Reading the interface of a minibinder against GreA

The target is the transcription elongation factor GreA from Myxococcia.

Target sequence: MSEKFPMTPSGFTAMKAHLKRLKDVDRPANSRAIEIARGHGDLSENADYSAAKEEQGLIEAKIRELEAKSLMAEVIDPTKLSGTRVKFGATVTIEDTDGGDSLTYVIVGEHEADIKKGRISIGAPVARALIGKEVGETVTLPGVKGKREVEVTKVEWLDVPALDQAETTS

Starting design, an 81-residue minibinder: GSFDIEAEYKFLMNNPEEFKELALELYEEAEENGNGSSSDFIELELILEEIELAPDGSITEEQFKSLFEFFLELYKKIKSQ

Co-folded model of the target and the binder:
């Protein structure tokens, strides 16, 4: 299939958990809302029925979307990869040739990206520029205002933990 | 501390075009003033790419909060130079 997209094991698990919640929680709650609205036959209950039916369509569309994505996902475990060439799942360290600072990111699927946690999407232009490069290579990164050159200084194969762990303060 | 970060967060969450414009303004201002390192500009590009690549309305509140917090850290870093 030419439309498969890569995903880490934890990203795939999180997507499946979201799909399960839609099926186990959101869909049944919506069905109950439809039943309640249908039980009242006046005009205002017809408006509630119409709103609940509209929500039903949104829930079913999201379920269909996630089911399709689940089938098209190629699950790639970074801890089972090796080598010095940047691929999906690589934890890549780059050094800015102008600034001297290093940046370290893991390349993950689009739906599990989180730049603050060091995760960049494989679909992002910066990540696409790094794919296929070797440790020691100078890479020209695209940019809105111009190009920037970096050197790939390290490639590692580390576990990528789930994003949906709440780390909010409390 | 007492800044109303929640109000800005909610506005920008509902108006991703405004968030993009804010990030572009920071980029352009920093570039014109000679503020920020090349690493800072790479990270601003990552933020702009994430805003562009995320499907409208499909970014979770947690993911957006994380992206916004990262932007604010970078904003403060650049403005302090």
């Amino acid at each position: 299939m030419s439309e498969k997209f890569p995903m880490t094991p934890s990203g795939f698990t999180a997507m499946k958990a979201h799909l399960k919640r839609l099926k186990d929680v959101d869909r049944p709650a919506n069905s109950r809302a439809i039943e309640i609205a249908r039980g009242h036959g006046d005009l205002s209950e017809n408006a509630d029925y119409s709103a609940a039916k509209e929500e039903q369509g949104l829930i079913e569309a999201k379920i269909r979307e996630l089911e399709a994505k689940s089938l098209m996902a190629e699950v790639i475990d970074p801890t089972k990869l090796s080598g010095t060439r940047v691929k999906f799942g690589a934890t890549v360290t780059i050094e800015d040739t102008d600034g001297g600072d290093s940046l370290t990111y893991v390349i993950v699927g689009e739906h599990e990206a989180d730049i603050k946690k060091g995760r960049i999407s494989i679909g992002a232009p910066v990540a696409r520029a790094l794919i296929g490069k070797e440790v020691g290579e100078t890479v020209t990164l695209p940019g809105v205002k111009g190009k920037r050159e970096v050197e790939v200084t390290k490639v590692e194969w580390l576990d990528v933990p789930a994003l949906d762990q709440a780390e909010t303060t409390s | 501390g007492s800044f109303d970060i929640e109000a800005e967060y909610k506005f920008l969450m509902n108006n991703p075009e405004e968030f993009k414009e804010l990030a572009l303004e920071l980029y352009e201002e920093a570039e014109e003033n000679g503020n920020g390192s090349s690493s800072d500009f790479i990270e601003l590009e990552l933020i702009l790419e994430e805003i562009e690549l995320a499907p409208d309305g499909s970014i979770t509140e947690e993911q957006f909060k994380s992206l916004f917090e990262f932007f604010l850290e970078l904003y403060k870093k650049i403005k302090s130079q």

The binder's third helix lies across the target, setting Ile42 and Leu46 against a nonpolar patch formed by target Leu103, Tyr105, Ile115, Ile120, Val126 and Leu141. Its second helix flanks target Lys145 and Arg148, and its fourth runs along the target loop from His111 to Lys116. All structures here are computer models, and all effects on binding are predicted from them rather than measured.

Each design mutates the parent, the best binder so far, and is compared with it. Residues numbered above 81 always belong to the target, and lower numbers belong to the binder unless stated otherwise.

What happens with S39E, L46K and E62Q?

Result: The design underperforms badly in silico, and no reliable complex emerges. In the parent, Leu46 nestles among target Tyr105, Ile115, Ile120 and Val126, where burying a lysine's charge is probably costly. Glu39 may also be repelled by target Asp101, the neighbor of Ser39.

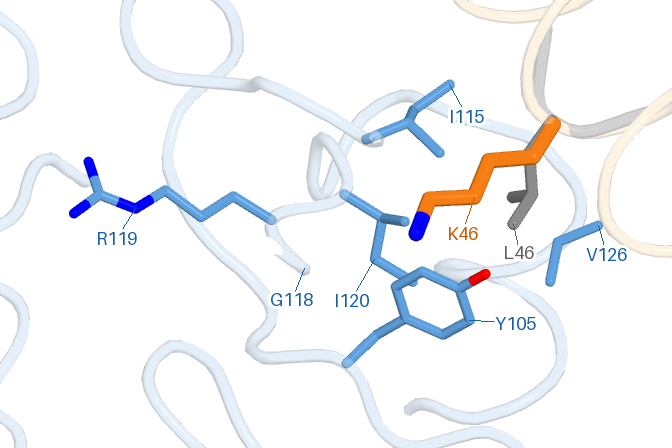
L46K, overlaid on the parent's pose near target Tyr105, Ile115, Ile120 and Val126, with the old side chain gray, the new one orange and target residues blue. Here and below, any dashes link polar atoms that lie close in one sampled model; a bond that most other predictions lack is treated as absent in the text.

How do S38D and L46F fare?

Result: Predicted affinity is far lower, and the binder's placement is uncertain. Ser38 hydrogen-bonds to target Asp96, so aspartate would bring like charges together. Phenylalanine keeps position 46 nonpolar but may be too bulky for the leucine's niche.

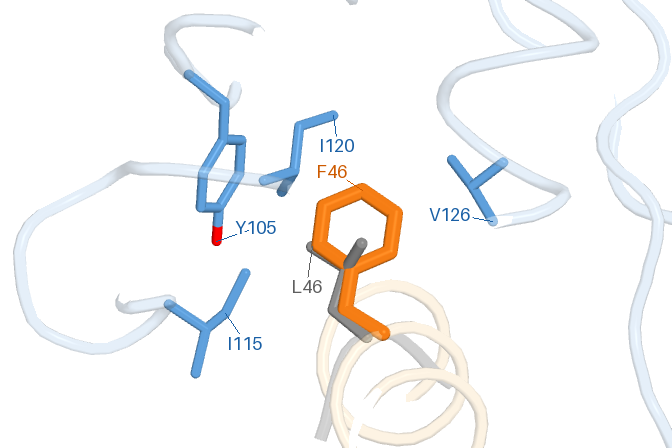
L46F beside target Tyr105, Ile115, Ile120 and Val126.

What about E31N, S58A and Q63F?

Result: This design underperforms in silico. Phe63 cannot make the hydrogen bond that Gln63 gives to the backbone of target His111, and Asn31 loses the glutamate's contact with target Lys145. Ser58 only grazes the target, so the other changes seem likelier causes.

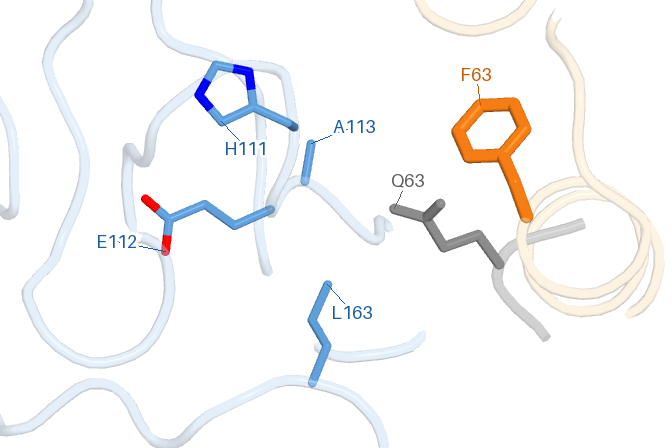
Q63F near target His111, Glu112 and Ala113.

What do E49I, K65S and E73T do?

Result: Predicted affinity is lower. Ile49 keeps contact with target Pro125 and reaches Pro142, but gives up the glutamate's hydrogen bond to the Val126 backbone. Thr73 loses a salt bridge to target Lys116, and Leu46 slips away from Ile120. Position 65 is off the interface.

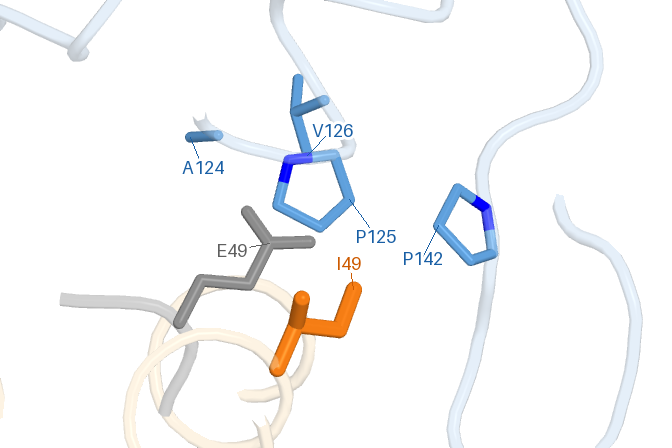
E49I with target Pro125, Val126 and Pro142.

How does the binder respond to S38A and E69Y?

Result: It performs about the same in silico, and the parent stays. Ala38 still rests against target Asp96 without the hydrogen bond, while Tyr69 only brushes Lys116, with which Glu69 forms a salt bridge. Neither polar bond appears essential.

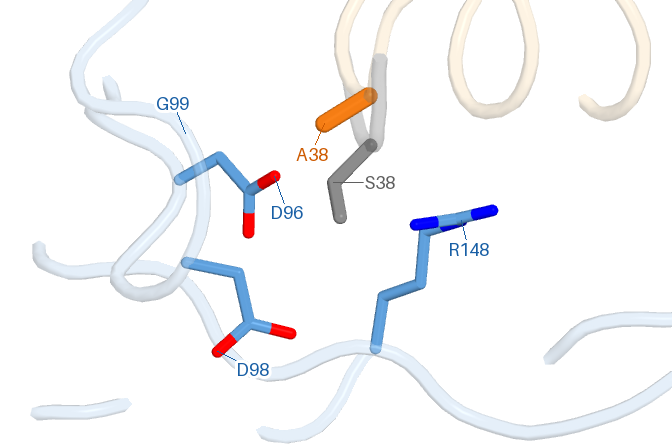
S38A near target Asp96, Asp98 and Gly99.

What comes of E49F, S58K and F70H?

Result: The design outperforms in silico and becomes the parent, carrying all three mutations forward. Phe49 trades the hydrogen bond to target Val126 for contact with Gly123, Ala124 and Pro125, small residues whose exposed surface plausibly suits a flat ring. His70 keeps the phenylalanine's contacts with target Ile115 and Lys116, and Lys58 lightly touches Glu110. Binder Gly57 also gains a backbone hydrogen bond to target Lys62.

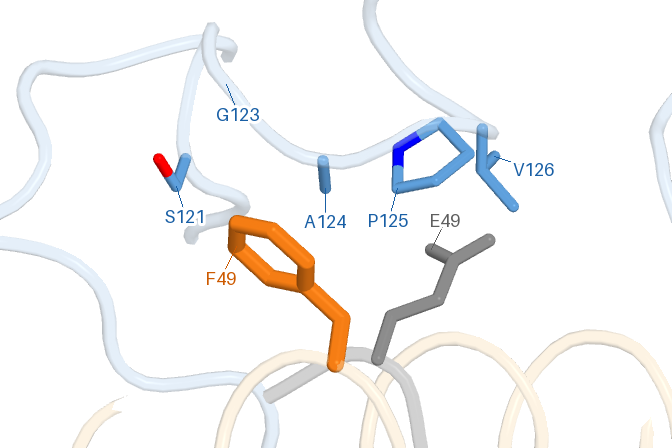
E49F alongside target Gly123, Ala124, Pro125 and Val126.

What is the effect of Y27H and S38P?

Result: Predicted affinity falls. In this parent, Tyr27 hydrogen-bonds to target Arg148 and the Val144 backbone, while the shorter histidine touches Val144 but makes neither bond. Pro38 stays against target Asp96, though it may constrain the start of the third helix.

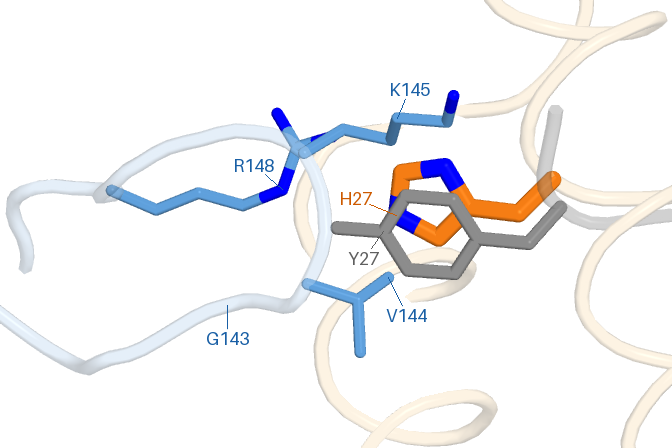
Y27H near target Val144, Lys145 and Arg148.

Where do L24I, E31L and F49Y leave the design?

Result: Predicted affinity is essentially unchanged, so the parent is kept. Tyr49 covers the same target residues as phenylalanine, suggesting that the ring is what counts. Ile24 loses touch with target Val144, and Leu31 exchanges a salt bridge to Arg148 for contact with Lys145. A salt bridge from binder Glu28 to Lys145 may compensate.

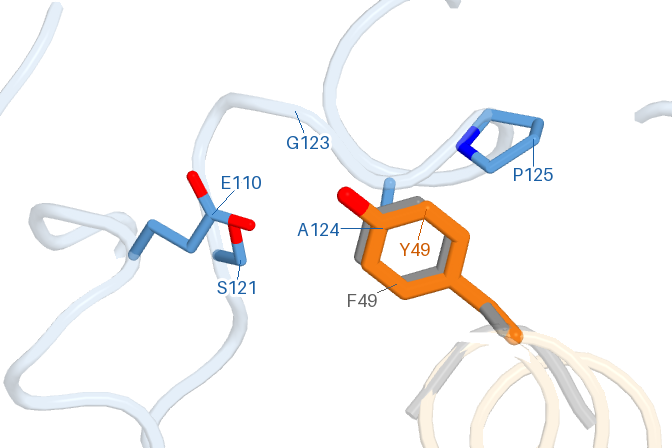
F49Y beside target Gly123, Ala124 and Pro125.

What follows from S39A and E45S?

Result: The design falls far behind the parent in silico, and the binder shifts on the target. Glu45 lies along target Gly143 and Val144 and hydrogen-bonds to the Val144 backbone, whereas the short serine engages Leu141 and Pro142. Ala39 adds contact with target Asp101, but binder Glu43 loses its hold on Tyr105. The long glutamate may help keep the helix in register.

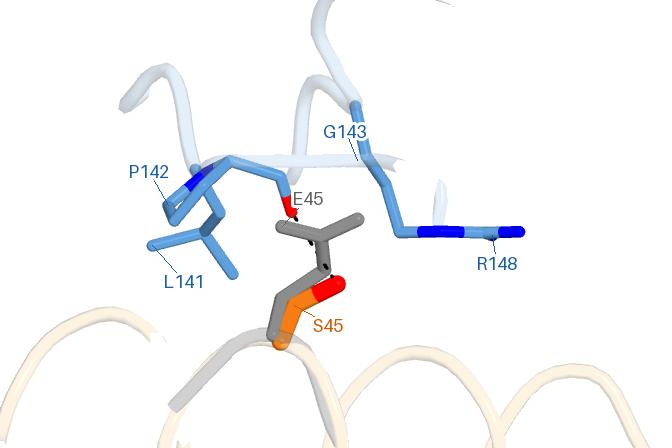
E45S near target Leu141, Pro142 and Gly143, with the parent overlaid on the new pose.

How do F41Y, I42L and E69D perform?

Result: Despite their conservative chemistry, predicted affinity is much lower and no dependable pose is found. In the parent, Phe41 leans on target Arg148, Ile42 fits against Leu103 and Leu141, and Glu69 pairs with Lys116. Since tyrosine at 69 is tolerated earlier, the altered shapes at 41 and 42 are the likelier causes.

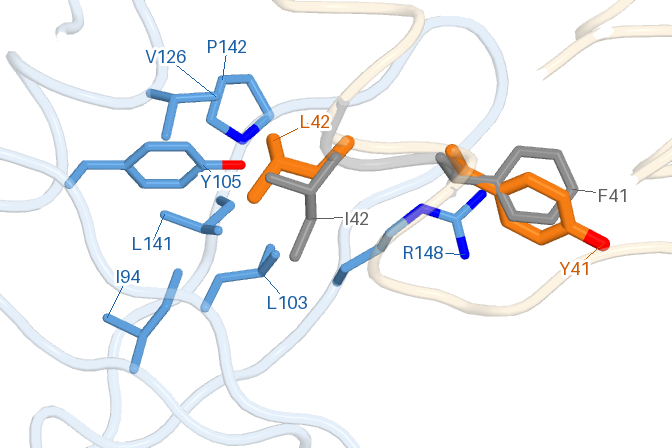
I42L and F41Y, overlaid on the parent's pose near target Leu103, Leu141 and Arg148.

What happens with L24E and F49E?

Result: The design underperforms by a wide margin in silico. Glu49 recovers its hydrogen bond to target Val126 but uncovers Gly123 and Ala124. Glu24 abandons target Val144, which binder Tyr27 and Glu45 also stop resting against. Lost nonpolar contact at both sites probably contributes.

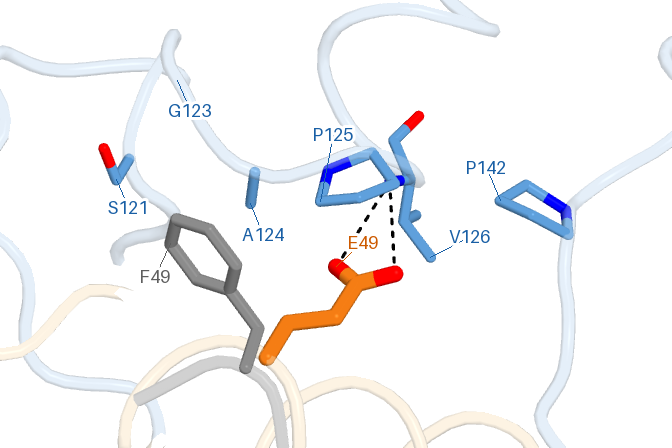
F49E with target Gly123, Ala124, Pro125 and Val126.

What about Y27W, S39N and E73Q?

Result: Predicted affinity drops sharply. Trp27 lies against target Val144 and Lys145 but, like histidine, lacks the tyrosine's hydrogen bonds. Asn39 gains a bond to the target Asp101 backbone, and position 73 still only skims Lys116. Binder Glu43, Glu45 and Gly57 lose contacts too, hinting at a wider loosening.

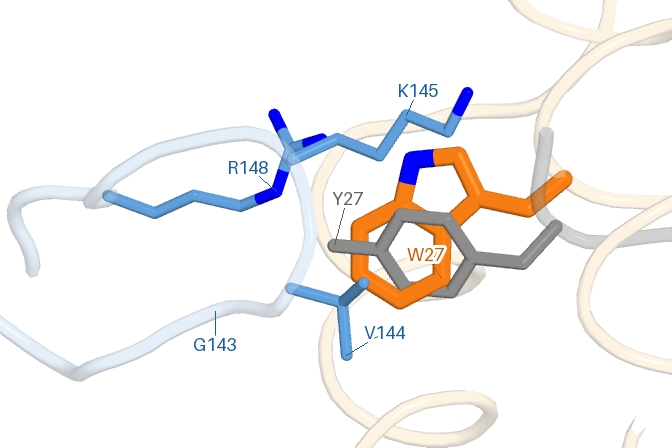
Y27W near target Val144, Lys145 and Arg148.

How do N33K and E43Q fare?

Result: The pair underperforms in silico. Position 33 stays clear of the target, which points to Gln43: it touches target Leu103 but loses the hydrogen bond to Tyr105. A carboxylate is probably the better partner for that tyrosine's hydroxyl.

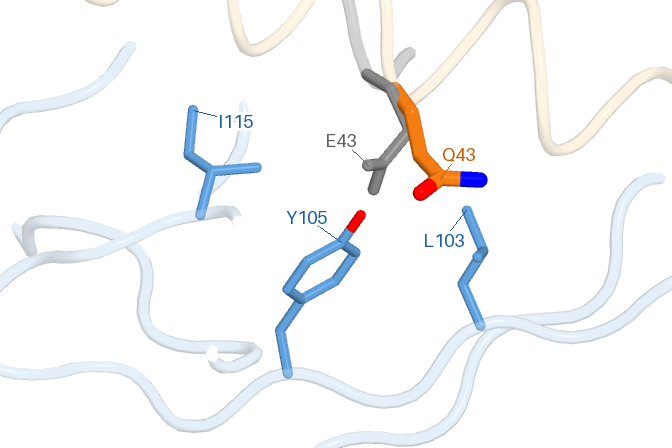
E43Q beside target Leu103 and Tyr105.

What do P55A and I59F do?

Result: Predicted affinity is higher, and both mutations pass into the new parent. Phe59 reaches from a binder loop to target Ala113, which isoleucine does not contact. Ala55 stays off the target but may relax the end of the third helix. Binder Glu50 gains a hydrogen bond to the Asp114 backbone and Phe49 reaches Ser121, although Tyr27 loses its bond to Arg148.

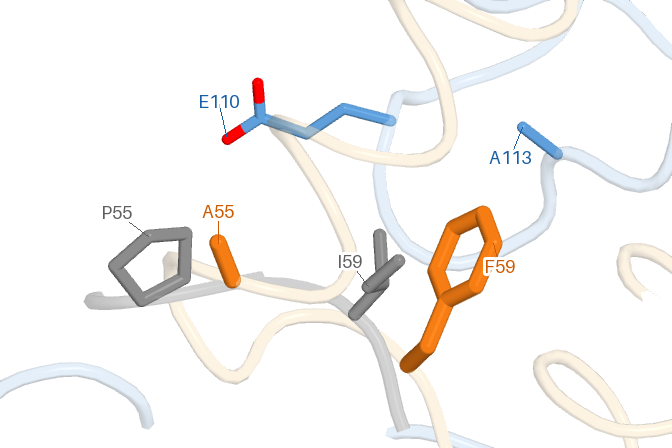
I59F and P55A with target Glu110 and Ala113.

What comes of E31F, E45A and S66D?

Result: The design does far worse in silico, with no trustworthy arrangement of the complex. These mutations remove the groups that link Glu31 to target Arg148 and Glu45 to the Val144 backbone. Asp66 would also face target Asp114, the hydrogen-bond partner of Ser66, and probably repel it.

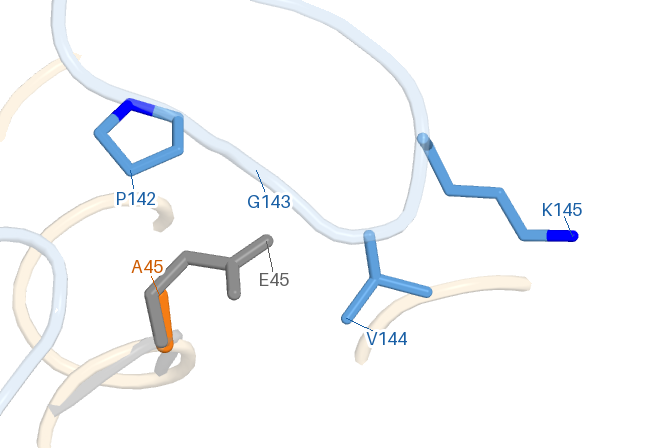
E45A, overlaid on the parent's pose near target Gly143, Val144 and Lys145.

How does the binder respond to L48I and E62K?

Result: Its predicted affinity is lower. Position 48 only grazes target Val144 either way, and binder Lys62 swaps contact with Gln165 for a hydrogen bond to the Asp164 backbone. Glu50 loses some contact with target Asp114, but these small changes do not clearly explain the decline.

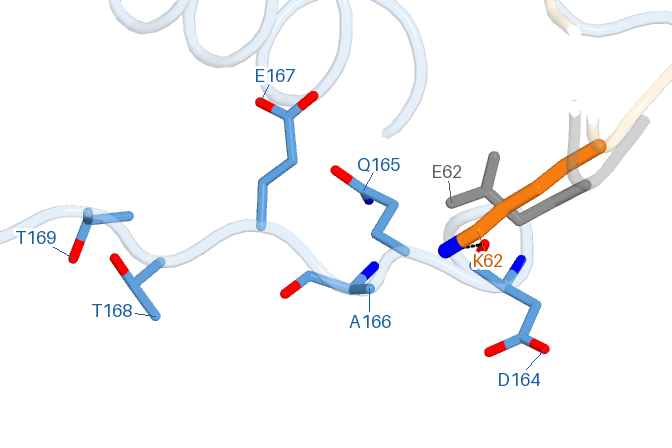
E62K near target Asp164 and Gln165.

What is the effect of E50D, E62R and Q63E?

Result: The design underperforms heavily in silico. The shorter Asp50 loses the hydrogen bonds to the backbone of target Asp114 and Ile115, and Glu63 lacks the amide that bonds to the backbone of His111 and Ala113. Arg62 sits near the like charge of target Lys117. Together they probably loosen the grip on this loop.

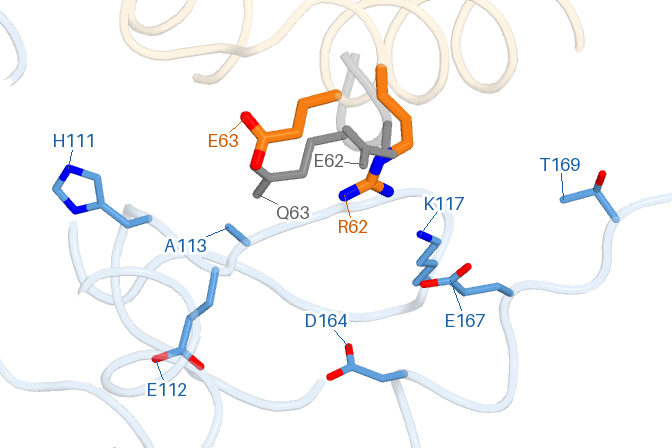
E62R and Q63E near target His111, Ala113 and Lys117.

The best design overall carries E49F, P55A, S58K, I59F and F70H. Its modelled interface is confident, and its predicted affinity is far higher than that of the starting design.

Final sequence: GSFDIEAEYKFLMNNPEEFKELALELYEEAEENGNGSSSDFIELELILFEIELAADGKFTEEQFKSLFEHFLELYKKIKSQ

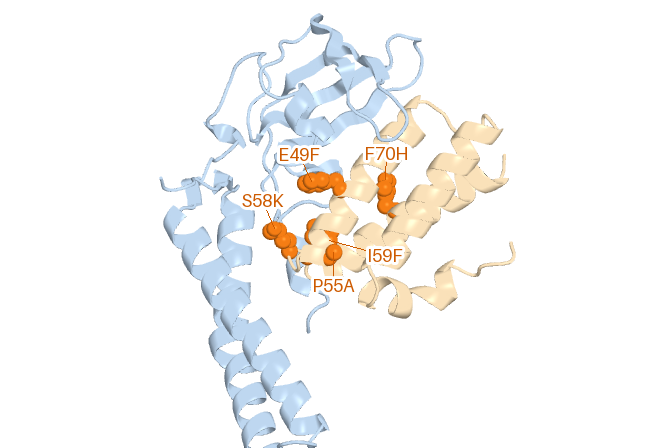
The final complex, with the target pale blue, the binder pale orange and side chains that differ from the start as orange spheres.

So what does GreA want from a binder? Because the mutations come in groups, single-position preferences are inferences. The predictions favor a third helix with Ile42 and Leu46 on the target's nonpolar patch and an aromatic ring at 49 over Gly123 to Pro125, supported by Phe59 against Ala113. Around that core they favor polar side chains of the right reach: Glu43 for target Tyr105, Glu45 for the Val144 backbone, and Glu50, Gln63 and Ser66 for the His111 to Ile115 loop. They also favor keeping Tyr27 beside Val144 and serine at 39.

The predictions disfavor charge or extra bulk at 46, shorter side chains at 45 and 50, and positive charge at 62. They also argue against acids at 38, 39 and 66, which face target aspartates.